# Mutating a nanobody against a fungal SGNH hydrolase-type esterase

The target is an SGNH hydrolase-type esterase domain-containing protein from leotiomyceta.

Target sequence: MVFGDSYSTTGSWFPGDKSSTRNPIGNPSMPGQTTSGGLNWVGQVTSQLNNSLVLTYDFAVTGATTDKELVDTYASDCFDDQVDTFHSNLASKPSYAPWTPKNTLAAVWIGINDVGENFWDRRPAPIDTILDRYFELLQILYDDGVRKFVLLTIPPFDRAPVMIGQSQIDLKQLRSDIDTYNSDIAQRLTAFKNANRGVTAQVFDTAPYFEVAMNNPKAYGAPDATCVNSDGVSCLWHDNYHPGLAIHKLVALGFVDALTGSFF

Starting nanobody, numbered sequentially along the chain: EVQLAESGGGLVEPGGSLRLSCAASGRIFFFSDMGWGRQAPGKQRELVATIDFRGITNYVDSVKGRFTISRDNAKNTVYLQMNSLKPEDTAVYYCNANPVSPYDPLKESWGQGTQVTVSS

Predicted complex (target, then binder):
């Protein structure tokens, strides 16, 4: 199961075709509707890096925050709505998705837009309030029977092409909010594990996989670290905010490696 | 709903100057090609100047050398400096935001407009 935003979405619509051997993401047809220019990290993990059949329910929605009532957005659904869809439809372990605590992983990559929306409004993100809600939502997943969690960190999107022309003062604030968010997730995950028996959970740090490409873009087929190309391959960025295929592949490889021996 | 706030229109003599301003949210301003369009009476709206997030500008031939588009990233504001104004520049001027990503839930949007009148 995948929860998140545009960095993780495959364009799956839950009422549509369910995940199956014929299409492991259910809908739409692979690679799905992604912001990468092709197969994103979810599609890579599901269909390219799998050693056995992996069925993925991807609830991620472009522009999602943790909760629209806390950080407003133009997204149709946020992480709270995605968890509600899981709770209302999958918590019962229906015959089309007879998942178990042992065979199911909840991967959560949310917070880019929580931090980002506040940055564009020139204010610090209310990180404690956001993460209180984030972990309330994880508690719903746990209470529904989920036992395996991976929390992906906010990537260094302060280095995205859209950040060209931002002041150093504003970029320093953005970097501070990213660092605080990622540090606080790690602390709160420790508390969550201590409060909830039988949990297997870890933080997956995304920063090294962005940085290895951004620090050496020519090794990944890009002329520099900030160029944009809609083909998803000629630059590290598909558009001014979303990584292309090289970064998504690095994230997917790191994700599978981090979970080798625990889930994969 | 998208909100683009134009100001700076008015009445000016031929050969005069005006500066239009458009403020937007940061969410719109940095994720869109910003621009100015105009609509003269009985004519279709035409885009006359654009500026992208890098500051690269484009102009229609009828305003080149007379109009300058610029941006202030600290204020989320785009400007149109209109010099050597002619009666044919008389129109309602609209701020434009056109999202750069096809995945953006927001679509191309236009402001409420500001009247520019050039008359003797």

All structures and binding effects described here are computed, and none is measured.

## Step 1: Phe31Pro/Arg54Ser/Tyr103Met

In the starting nanobody, Phe31 of CDR1 rests against target Trp120, Val162 and Tyr241. Arg54 of CDR2 hydrogen-bonds to the backbone of target Thr226, and Tyr103 of CDR3 lies against target Thr34 and Thr35.

With all three replaced, predicted binding drops sharply, and the model cannot place the nanobody reliably. Losing two aromatic rings and a hydrogen-bond donor probably strips away too much, though no single mutation can be blamed. The starting design remains the parent sequence.

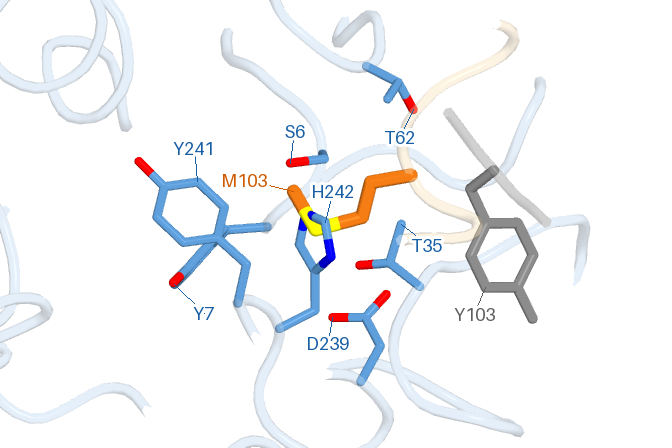
Tyr103Met laid onto the parent's pose near Thr35, Thr62 and Tyr241, with the old side chain gray, the new one orange and target residues blue. These views use one predicted model apiece and draw its polar contacts as dashes; the text follows the consensus of the predictions, so the two can differ.

## Step 2: Arg27Gln/Phe30Ile

Both positions are in CDR1. Arg27 leans on target Tyr74 and forms a salt bridge with target Glu117. Phe30 touches target Trp120 and Gln166, while its backbone hydrogen-bonds to target Asn240.

Owing to this pair, the modelled complex weakens greatly, and no dependable binding mode emerges. Glutamine cannot form the salt bridge and isoleucine lacks a flat ring, so either change could be responsible. Both are dropped.

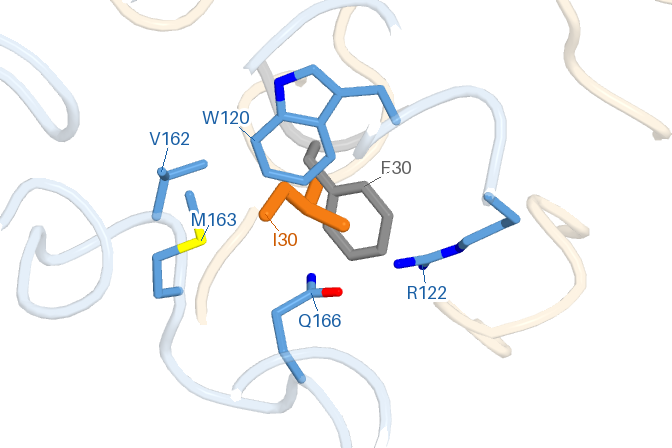
Phe30Ile laid onto the parent's pose, near target Trp120, Val162 and Gln166.

## Step 3: Phe30Gln

Here only Phe30 changes, replacing the ring that lies against target Trp120 and Gln166 with a polar amide.

Phe30Gln is expected to lower affinity for the target severely, again leaving the nanobody's position uncertain. Since one mutation is enough to do this, position 30 appears to be an anchor that needs a broad nonpolar face. The parent sequence keeps its phenylalanine.

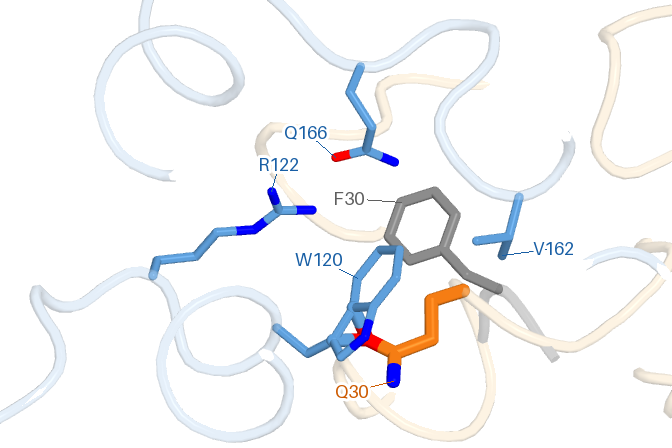
Phe30Gln with target Trp120, Arg122, Val162 and Gln166.

## Step 4: Asp104Pro

Asp104 sits in CDR3 and makes no lasting contact with the target.

The Asp104Pro variant is predicted to associate more readily than the parent sequence, and it takes over that role. Pro104 settles against target Tyr74, and the pose shifts. Nanobody Arg27 gains a salt bridge with target Asp121, a hydrogen bond to the Glu117 backbone and contact with Trp120. In exchange, nanobody Arg54, Tyr103 and Leu106 let go of target Thr226, Thr34 and Tyr74, respectively.

Proline restricts the backbone and packs well against aromatic rings, which may steady the loop. Removing a negative charge may also suit a site bearing several acidic residues.

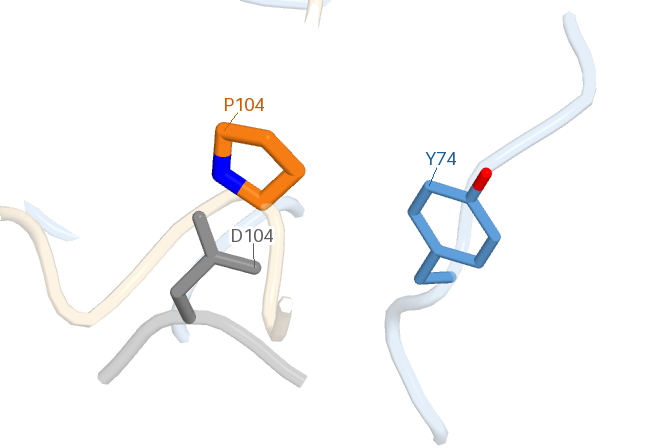
Asp104Pro beside target Tyr74, with the old binder laid onto the new pose.

## Step 5: Phe30Trp/Pro102Asn

In the shifted pose, nanobody Phe30 touches target Trp120, Gly165 and Gln166, and its backbone still bonds to Asn240. Pro102 of CDR3 rests on target His242.

With these two mutations, binding to the target rises, per the model, and the variant becomes the parent sequence. Trp30 keeps the old contacts and also reaches target Val162, whereas Asn102 only grazes target Thr62 and Asp239. Nanobody Phe31 gains contact with target Asn240 and Ser101 with target Asp239, while Phe53 loses target Val228.

The larger indole plausibly fills the nonpolar patch better, but the gain cannot be separated from the change at position 102.

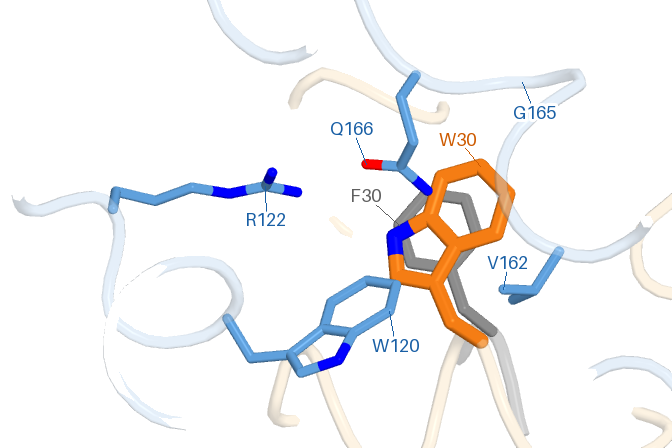
Phe30Trp among target Trp120, Val162, Gly165 and Gln166.

## Step 6: Phe53Leu/Val100Thr/Asn102Phe

Phe53 of CDR2 covers target Pro161, Val162 and Asn240. In CDR3, Val100 brushes target Asp239 and Asn240, and Asn102 lightly touches target Thr62 and Asp239.

With this trio, the modelled complex stays about as stable as before, and the parent sequence is retained. Leu53 meets target Pro161, Ile164 and Asn240, and Thr100 hydrogen-bonds to Asn240. Phe102 lies against target Thr35, His238, Asp239 and His242, adding a backbone hydrogen bond to Asp239. Nanobody Arg54 also reaches target Ile164, and Tyr103 bonds to the backbone of target Tyr74.

However, nanobody Trp30 loses target Val162, and both Trp30 and Phe31 lose target Asn240. The gains elsewhere seem to be offset by a looser CDR1.

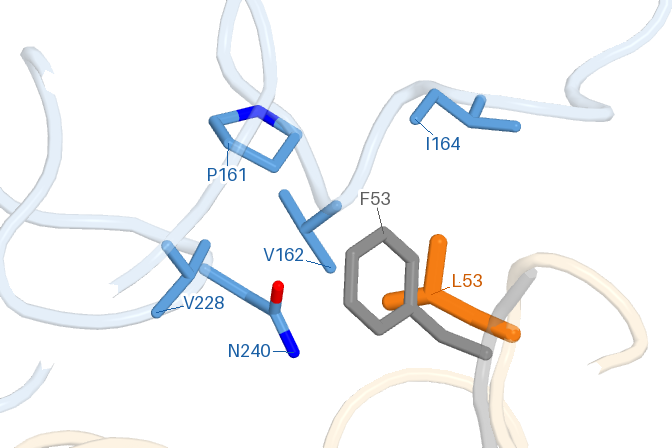
Phe53Leu near target Pro161, Val162, Ile164 and Asn240.

## Step 7: Val100His/Ser101Arg/Asn102Glu

These mutations span three neighbors in CDR3. Ser101 sits against target Asp239, while Val100 skims target Asp239 and Asn240, and Asn102 skims target Thr62 and Asp239.

The combination is expected to lower affinity drastically, with no trustworthy pose, and is discarded. Arginine might pair with target Asp239, but the adjacent glutamate could repel it, and three larger polar side chains may be hard to bury. Their separate effects are unknown.

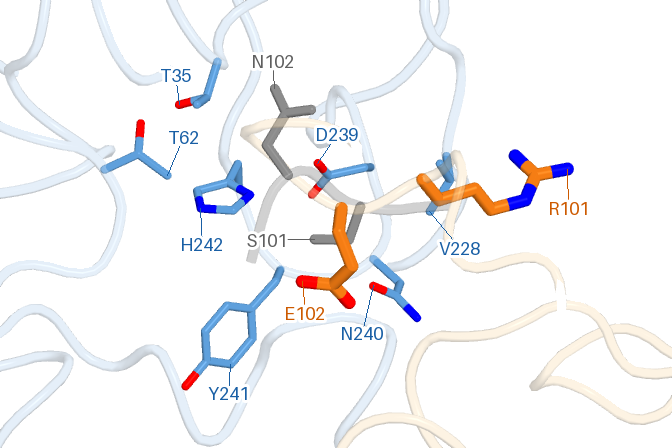
Ser101Arg/Asn102Glu laid onto the parent's pose, near target Thr62, Asp239 and His242.

## Step 8: Trp30Tyr/Phe31Val/Val100Arg

Nanobody Trp30 and Phe31 both touch target Trp120, Val162 and Asn240. Trp30 also reaches target Gly165 and Gln166, and Phe31 reaches target Tyr241. Val100 makes only glancing contact with target Asp239 and Asn240.

This variant is predicted to associate far less readily than the parent sequence and finds no settled position. Shrinking both CDR1 side chains likely erodes the nonpolar core, although the arginine could also interfere. Tyrosine at position 30 cannot be judged separately, and none of the mutations is kept.

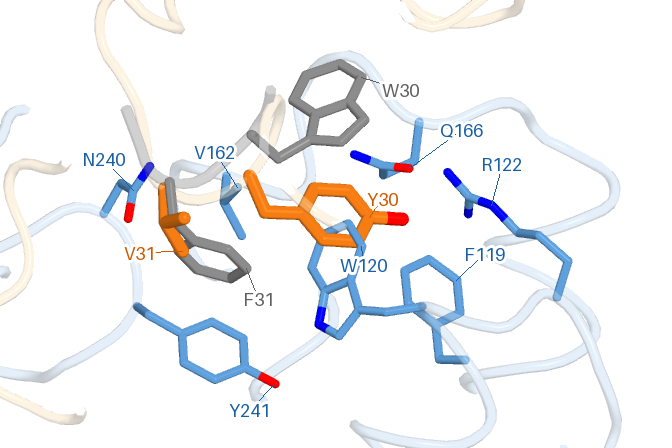
Trp30Tyr/Phe31Val laid onto the parent's pose, near target Trp120, Val162 and Tyr241.

## Step 9: Ser101Phe/Asn102Phe

Two phenylalanines replace small polar residues in CDR3: Ser101, which touches target Asp239, and Asn102, which sits loosely by target Thr62 and Asp239.

With this pair, binding falls steeply, per the model, and the docking becomes unreliable. One possibility is that the loop, with prolines at 104 and 105, cannot rearrange to seat both rings. The parent sequence is unchanged.

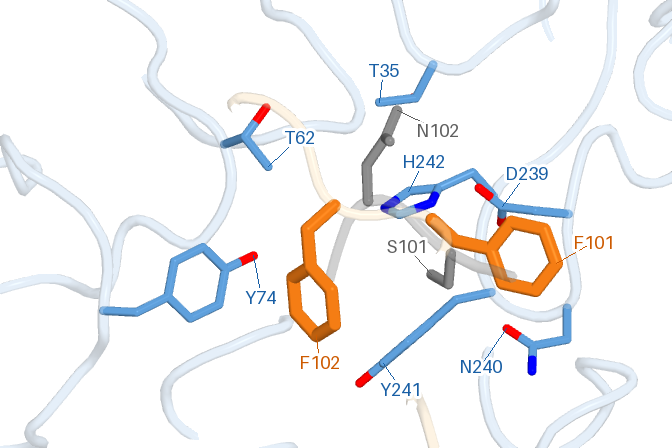
Ser101Phe/Asn102Phe with target Thr62, Asp239, Tyr241 and His242.

## Step 10: Phe31Met

Nanobody Phe31 nestles among target Trp120, Val162, Asn240 and Tyr241. Methionine is also hydrophobic, but is flexible and has no ring.

Owing to Phe31Met, the predicted complex weakens, so Phe31 stays. Met31 retains target Trp120 and Tyr241 but misses Val162 and Asn240, and nanobody Arg27 loses its hydrogen bond to the backbone of target Glu117. Shape seems to matter as well as hydrophobicity here, consistent with the poor predictions for the variants containing Pro31 or Val31.

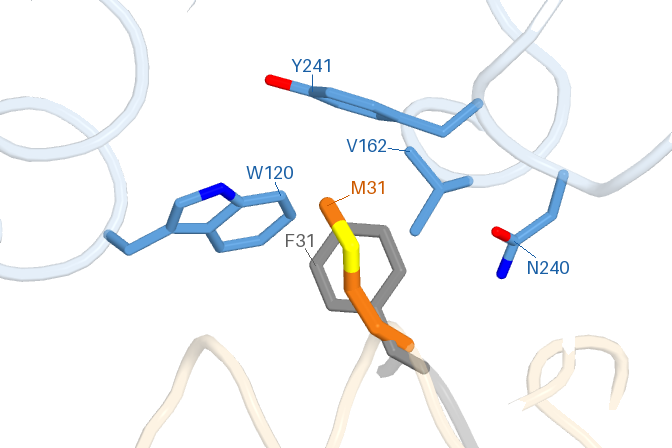
Phe31Met among target Trp120, Val162, Asn240 and Tyr241.

## Step 11: Phe53Leu

This CDR2 mutation from step 6 now appears alone, replacing the ring that covers target Pro161, Val162 and Asn240.

Phe53Leu is expected to lower affinity and is not carried forward. Leu53 holds only target Val162. As in step 6, nanobody Trp30 loses target Val162, and both Trp30 and Phe31 lose target Asn240.

The recurring losses suggest that the Phe53 ring helps seat CDR1. They also shed light on step 6, where Val100Thr/Asn102Phe together apparently made up for the leucine.

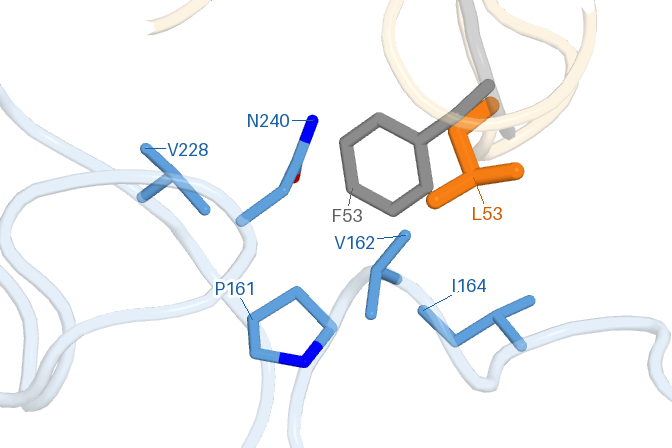
Phe53Leu beside target Pro161, Val162 and Asn240.

## Step 12: Tyr103Lys

In the parent sequence, Tyr103 of CDR3 lies against target Gly63 and Tyr241 and hydrogen-bonds to target Glu117.

The Tyr103Lys variant is predicted to associate less readily, and Tyr103 is retained. Lys103 forms a salt bridge with target Glu117 and still touches Tyr241, but contact with Gly63 disappears, and nanobody Pro105 leaves target Tyr74.

A new salt bridge is not automatically a gain. Lysine is costly to strip of water, and nanobody Arg27 already pairs with this glutamate. Tyrosine probably fits better because it offers both a ring and a hydrogen-bond donor.

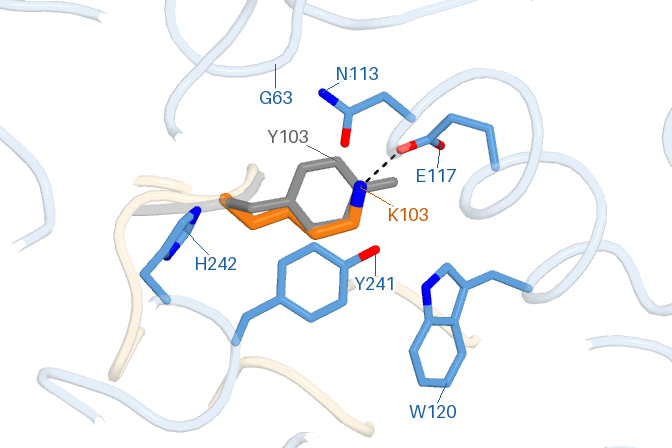
Tyr103Lys near target Gly63, Glu117 and Tyr241.

## Step 13: Arg27Tyr/Phe53Pro/Ser101Glu

Each CDR receives a mutation. Arg27 forms salt bridges with target Glu117 and Asp121, bonds to the Glu117 backbone and leans on Trp120. Phe53 covers target Pro161, Val162 and Asn240, and Ser101 touches target Asp239.

With these changes, modelled binding drops heavily and no convincing pose remains, so the parent sequence stands. Each is a plausible cause: tyrosine removes the positive charge, proline removes the CDR2 aromatic ring, and glutamate puts a negative charge beside target Asp239.

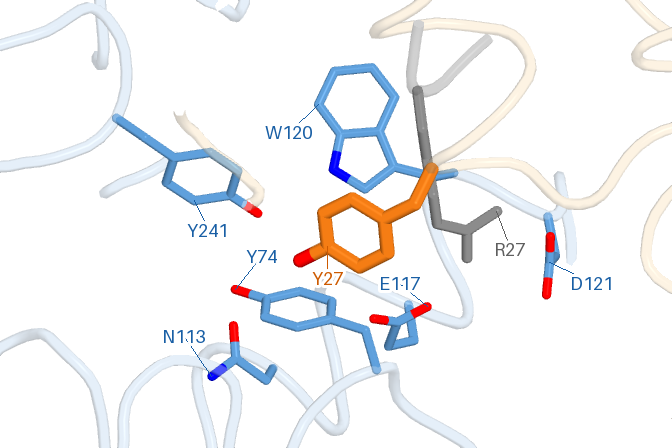
Arg27Tyr laid onto the parent's pose, near target Glu117, Trp120 and Asp121.

## Step 14: Ser101Phe/Asn102Phe/Pro105Gly

The phenylalanines of step 9 are joined by another CDR3 mutation. Beforehand, Ser101 touches target Asp239, Asn102 grazes target Thr62 and Asp239, and Pro105 rests on target Tyr74.

Owing to the three mutations, the predicted complex strengthens, and this variant becomes the parent sequence. Phe101 lies against target Asp239, Tyr241 and His242, and Phe102 against target Thr62. Gly105 keeps only faint contact with target Tyr74, but nanobody Pro104 now reaches target Thr62 and Gly63. Nanobody Arg27 fits more closely against target Glu117, while Phe31 loses target Asn240.

Pro105Gly is the only difference from step 9, so it is what makes the two rings acceptable, probably by freeing the backbone to position them. Its effect without them is untested.

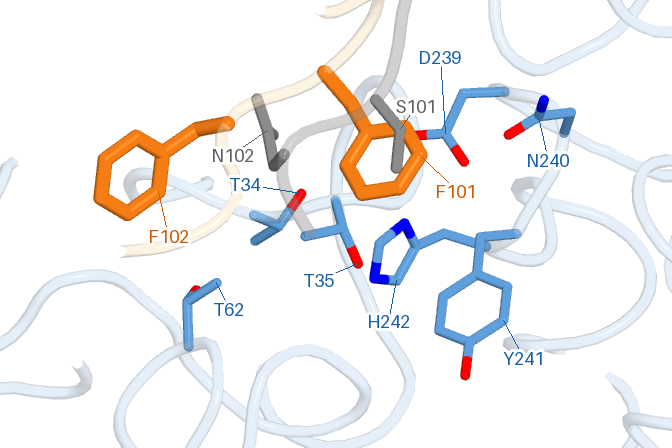
Ser101Phe/Asn102Phe in the variant that includes Pro105Gly, with target Thr62, Asp239, Tyr241 and His242.

## The resulting design

The best design comes from step 14 and differs from the start by Phe30Trp/Ser101Phe/Pro102Phe/Asp104Pro/Pro105Gly. It is predicted to bind far better than the starting nanobody, with a confidently modelled interface.

Final sequence: EVQLAESGGGLVEPGGSLRLSCAASGRIFWFSDMGWGRQAPGKQRELVATIDFRGITNYVDSVKGRFTISRDNAKNTVYLQMNSLKPEDTAVYYCNANPVFFYPGLKESWGQGTQVTVSS

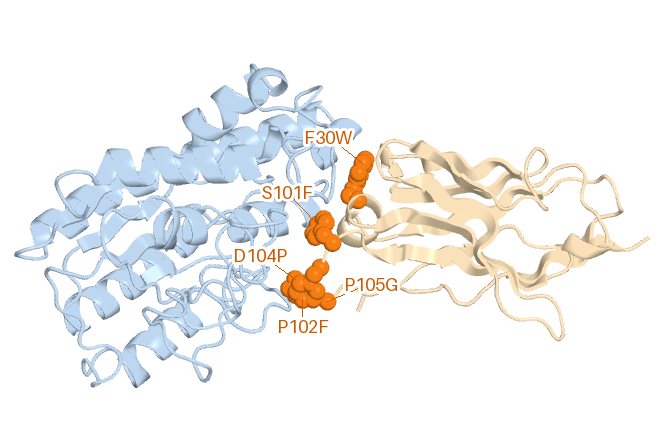
The whole final complex, with the target pale blue, the binder pale orange and the side chains that differ from the start as orange spheres.

## What this target wants from a binder

The predictions favor an aromatic cluster from nanobody Trp30, Phe31 and Phe53, covering target Pro161, Val162, Trp120 and Tyr241. Beside it, they favor Arg27 facing target Glu117 and Asp121, although this arginine is never mutated alone. Nanobody Arg54 again bonds to the backbone of target Thr226 in the final model, but its importance is unclear.

In CDR3, they favor Tyr103 bonding to target Glu117, and Pro104 against target Thr62, Gly63, Tyr74 and Ala75. Phenylalanines at 101 and 102, facing target His242 and Thr62, are favored when accompanied by Gly105.

The predictions argue against replacing the rings at 30, 31, 53 or 103 with nonaromatic side chains, restoring aspartate at 104, or introducing both CDR3 phenylalanines while Pro105 remains. Charged residues at 100 to 102 also fare poorly in the model, though they appear only in combination with other mutations.